Tuning a minibinder against an IrrE N-terminal-like domain

The binder covered an exposed strand of its target, an IrrE N-terminal-like domain-containing protein, along with nearby strands, loops and helices. This surface mixed hydrophobic side chains with polar and charged ones.

Target sequence: MMETFTTSNAMYNNDLLIYICNLIEDHHLSYILSRLEDRHFRSRYLPKQKTIIINTNWWNPPEIPFMAAHELGHYINGDKGVMYYDHTYKWQEHRAFNRNDDAFKEDQADLYGLDLIWNYASSQGYTCEDPGEFMLQFGIPERLKKVVAQKFESNNDLLF

Starting binder, 63 residues: MIDKEELLEALAELVHLLNPSSDDPRPVTIEVDAEGVTIRTPSGSFDFSPEDALKLARELLKR

The binder's first strand paired with target residues Tyr31 to Arg35, and its first helix lay alongside. Each trial made one swap in the baseline, the best design so far. All structures and outcomes here are computed predictions, untested by experiment.

The predicted grip of the P27R variant on the target tightened. In a binder loop, Pro27 had rested against target Glu25, Leu29 and Ser30. Arginine kept only Glu25, whose opposite charge probably suited it. Elsewhere, binder His16 gained a hydrogen bond to the backbone of target Gln49, while binder Glu13 and Val28 lost hydrogen bonds. P27R joined the baseline.

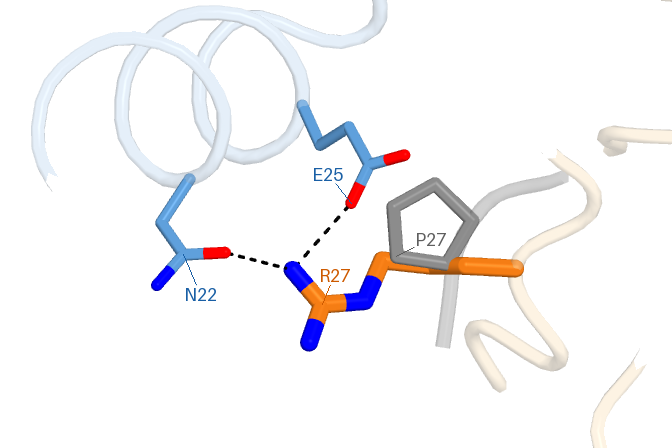
P27R near target Asn22 and Glu25, with the old side chain gray, the new one orange and target residues blue. Only one of the repeated predictions is pictured each time, with dashes for its possible hydrogen bonds; the description keeps to bonds found in a majority of the models.

Once T29F was introduced, the modelled interaction weakened. The strand residue Thr29 had touched target Tyr31, and the larger ring also reached target Phe5. However, binder His16 and Asn19 lost their hydrogen bonds to target Gln49 and Ser30, and newly formed ones apparently did not compensate. Thr29 stayed.

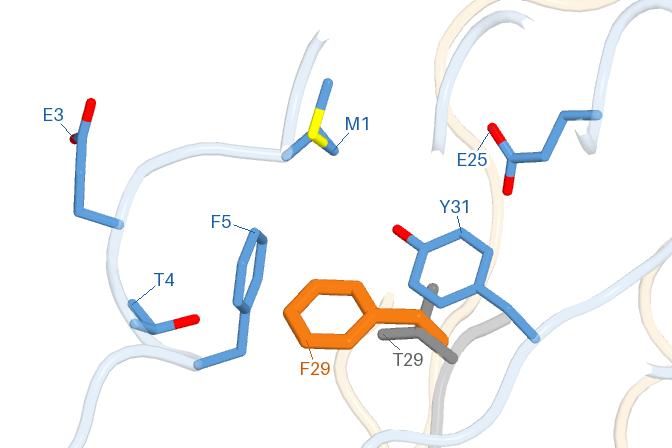
T29F with target residues including Phe5, Glu25 and Tyr31.

With V15L, predicted binding appeared diminished. On the binder helix, Val15 had nestled against target Ser30, Ile32 and Thr51. Leucine lost Thr51, and the hydrogen bond from binder His16 to target Gln49 disappeared. The longer side chain may have disturbed the helix's seating, and it was dropped.

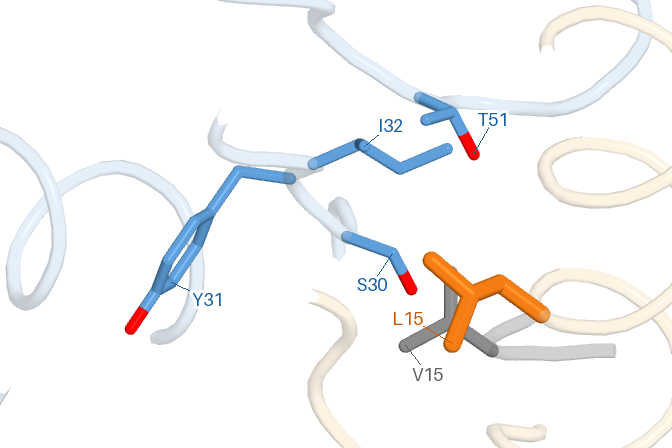
V15L with target Ser30, Tyr31, Ile32 and Thr51.

The A34R variant looked like neither a better nor a worse binder than the baseline in the model. Alanine and arginine both merely grazed target Leu36 from this loop, suggesting that the added length and charge found no partner. Ala34 remained.

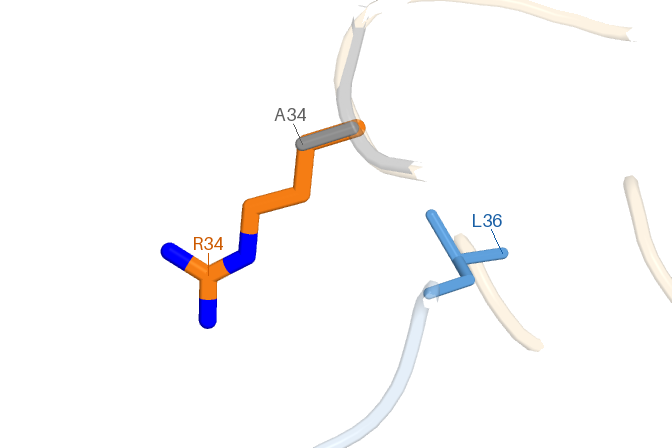
A34R beside target Leu36.

The prediction for D33G suggested much poorer binding. At the end of the binder strand, Asp33 had leaned on target Arg35, whereas glycine only brushed Arg35 and Leu36. Removing a negative charge near arginine while making the strand more flexible could explain the loss. Asp33 was retained.

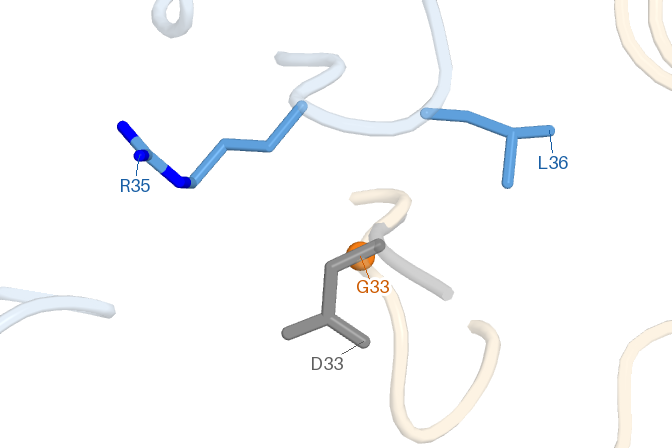
D33G with target Arg35 and Leu36.

The computed grip of the I30T variant loosened sharply. Like isoleucine, threonine touched target Ile32 and paired its backbone with target Leu33, so lost contacts were not the explanation. A polar hydroxyl was probably a poor replacement for hydrocarbon against Ile32. The swap was discarded.

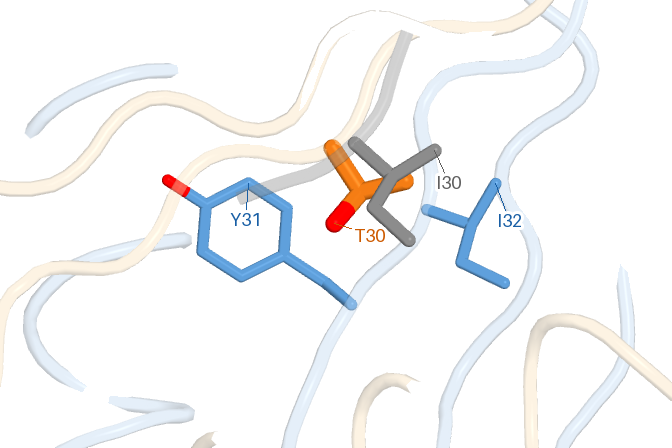
I30T with target Tyr31 and Ile32.

Once D33I was introduced, the predicted interaction weakened. Aspartate's contact with target Arg35 gave way to glancing touches on target Thr7, Arg35 and Leu36. Isoleucine suits strands, which may be why it cost less than glycine, but it too lacked the negative charge. The baseline stood.

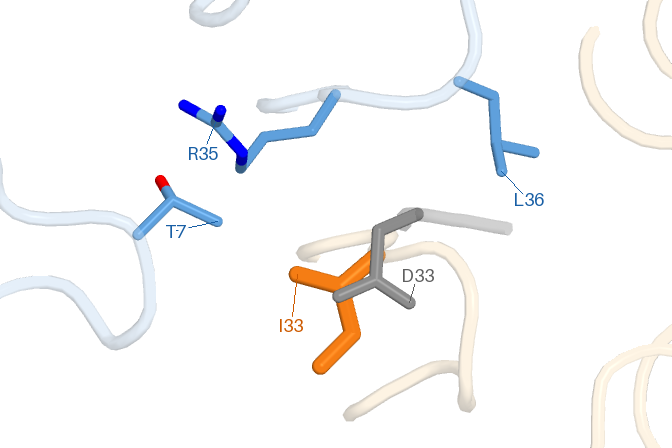
D33I with target Thr7, Arg35 and Leu36.

In the presence of L11I, modelled binding appeared greatly diminished. Binder Leu11 had only skimmed target Ile32, and the variant could not be placed reliably, leaving its contacts unknown. Isoleucine branches close to the backbone and might have upset the helix or the binder's core. Leu11 stayed.

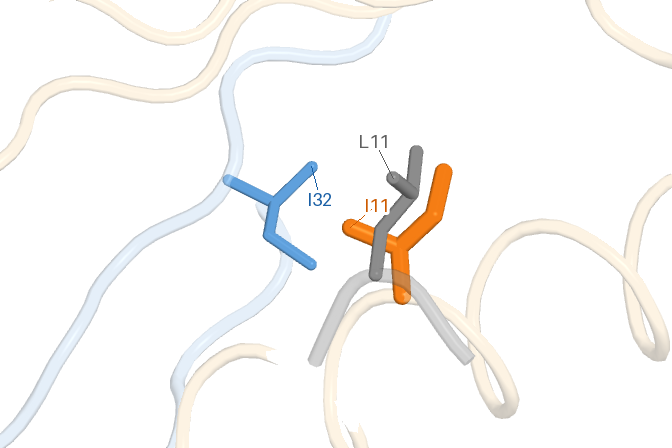
L11I near target Ile32.

The P25G variant looked like a better binder than the baseline in the prediction. Neither residue made lasting contact with the target, so contacts did not explain the gain. Replacing rigid proline with glycine may have let the loop leading to binder Arg27 relax. P25G was carried forward alongside P27R.

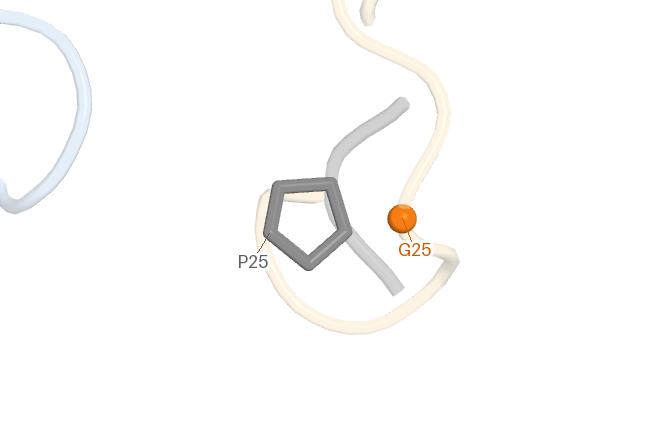
P25G, with no target residue close enough to draw.

Modelling V32A suggested essentially unchanged binding. Alanine preserved the strand's backbone hydrogen bonds to target Leu33 and Arg35 and its contact with Leu36, giving up only Ser34. Valine's extra bulk seemed dispensable, but the swap was not adopted.

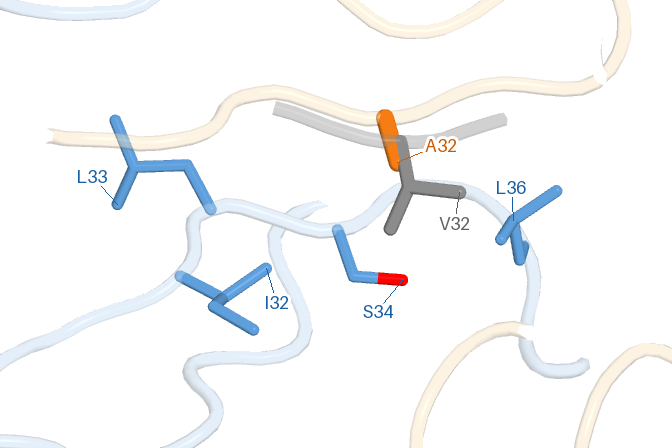
V32A with target Ile32, Leu33, Ser34 and Leu36.

The predicted grip of the K4P variant neither tightened nor loosened. Binder Lys4 had hydrogen-bonded to the backbone of target Leu36, which proline scarcely reached. That bond was perhaps worth little, and proline is often tolerated at the start of a helix. The baseline kept Lys4.

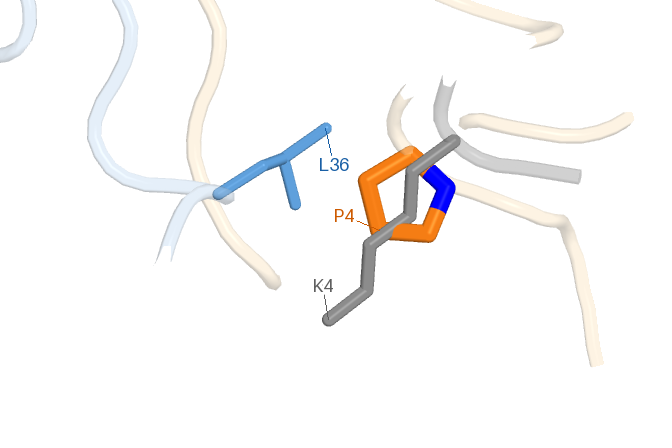
K4P beside target Leu36.

Once D3F was introduced, the computed interaction weakened. Neither side chain engaged the target steadily, leaving no obvious cause at the interface. Aspartate just before a helix can cap it, a role phenylalanine would fill poorly. Asp3 remained.

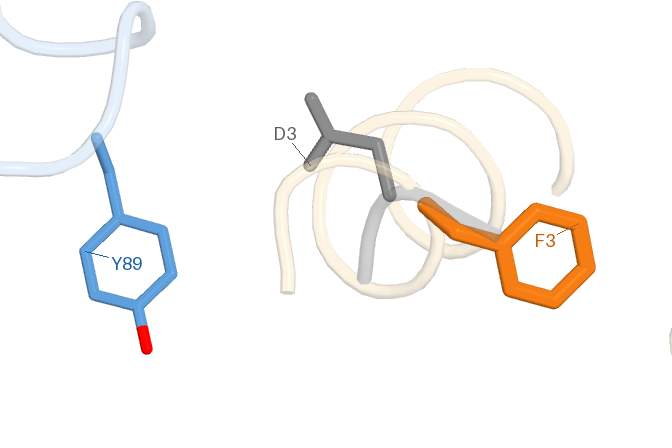
D3F near target Tyr89.

With R27D, predicted binding appeared far weaker. Aspartate still touched target Glu25, as arginine had, but now like charges sat close together and the binder shifted position. Together with the gain from P27R, this pointed to a preference for positive charge here. Arg27 stayed.

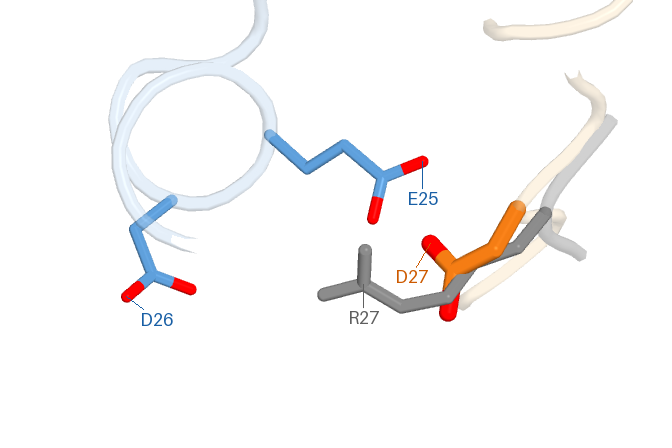
R27D with target Glu25 and Asp26.

The D33I variant, retried with Gly25 in place, looked like a worse binder than the baseline in the model. This time aspartate only brushed target Arg35 and Leu36, while isoleucine pressed against Arg35. Closer packing did not help, perhaps because charge mattered more. As in the earlier attempt, binder Val15 lost target Ile32, and the swap was dropped.

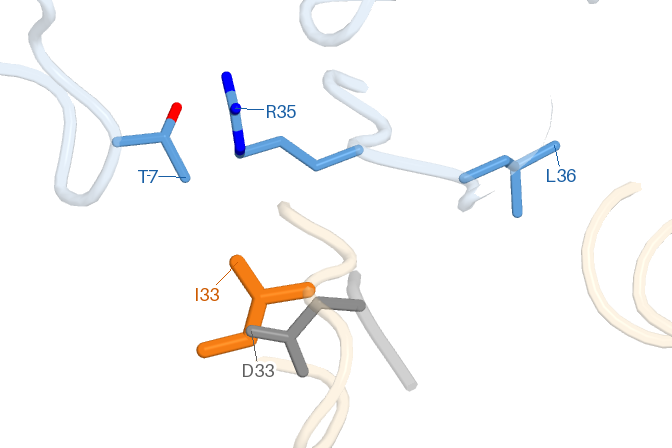
D33I in the Gly25 background, with target Thr7, Arg35 and Leu36.

The prediction for I30F suggested poorer binding. Phenylalanine kept both the contact with target Ile32 and the backbone pairing with target Leu33. It cost less than polar threonine had, suggesting that this site favored hydrophobicity but also isoleucine's compact shape. Ile30 was retained.

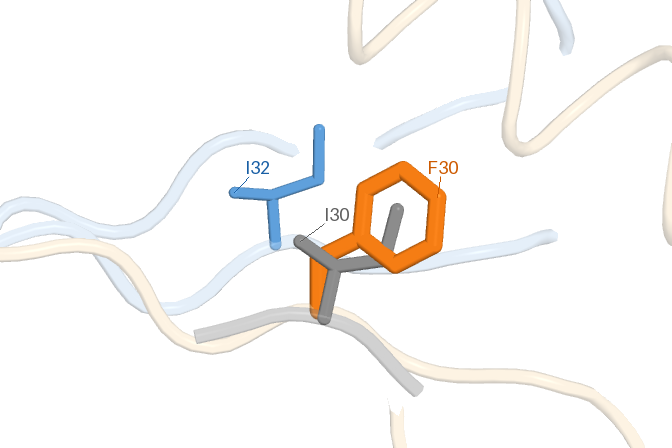
I30F beside target Ile32.

The modelled grip of the V32D variant loosened greatly. Aspartate kept the backbone pairing and added a hydrogen bond to target Ser34, but lost target Leu36. Since alanine had been tolerated, the likely problem was the cost of partly burying a charge. Val32 stayed.

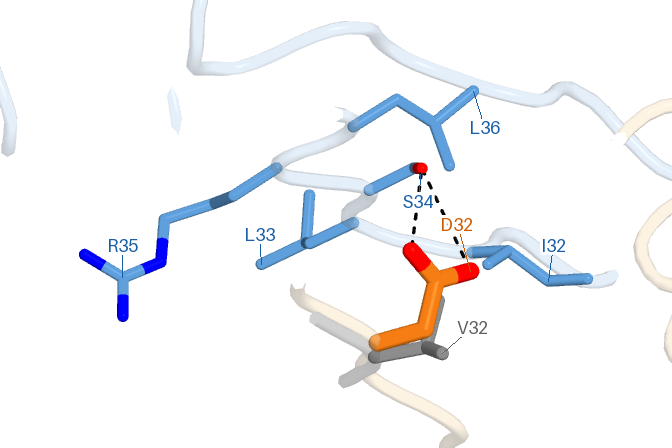
V32D with target residues Ile32 through Leu36.

Once E31A was introduced, the predicted interaction persisted much as before. Glu31 had lain against target Leu33 from the binder strand, and alanine hardly reached it, so that side-chain contact seemed to contribute little. The baseline was unchanged.

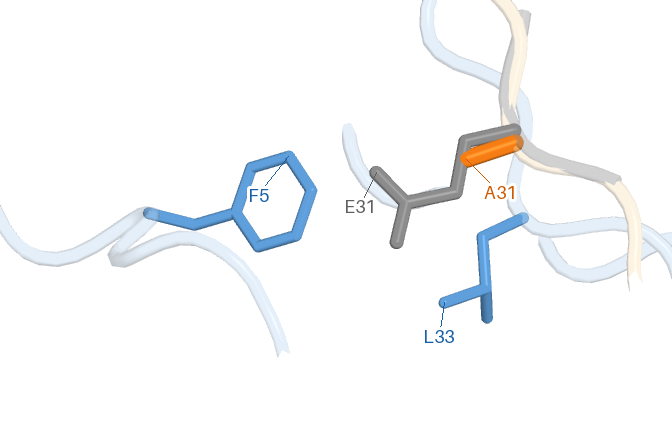
E31A with target Phe5 and Leu33.

The best design overall carried P25G and P27R. It was predicted to bind better than the start, with a confidently modelled interface.

Final sequence: MIDKEELLEALAELVHLLNPSSDDGRRVTIEVDAEGVTIRTPSGSFDFSPEDALKLARELLKR

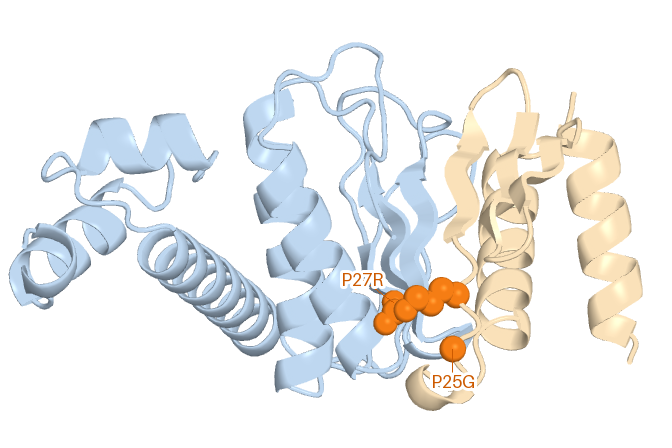
The final complex, with the target pale blue, the binder pale orange and the changed residues as orange spheres.

For this target, the predictions favored a binder strand whose backbone paired with target Leu33 and Arg35. Along that strand, they preferred isoleucine at 30, a small nonpolar residue at 32 and aspartate at 33. On the binder helix, Val15 fitted against target Ile32 and Thr51, while His16 and nearby Asn19 supplied hydrogen bonds, and Leu11 seemed important despite little contact. The binder loop did best with glycine at 25 and a positive side chain at 27 facing target Glu25.

Binder positions 4, 31 and 34 tolerated the swaps tried. The predictions argued against negative charge at 27 or 32, threonine at 30, glycine or isoleucine at 33, isoleucine at 11, and bulkier side chains at 3, 15, 29 or 30.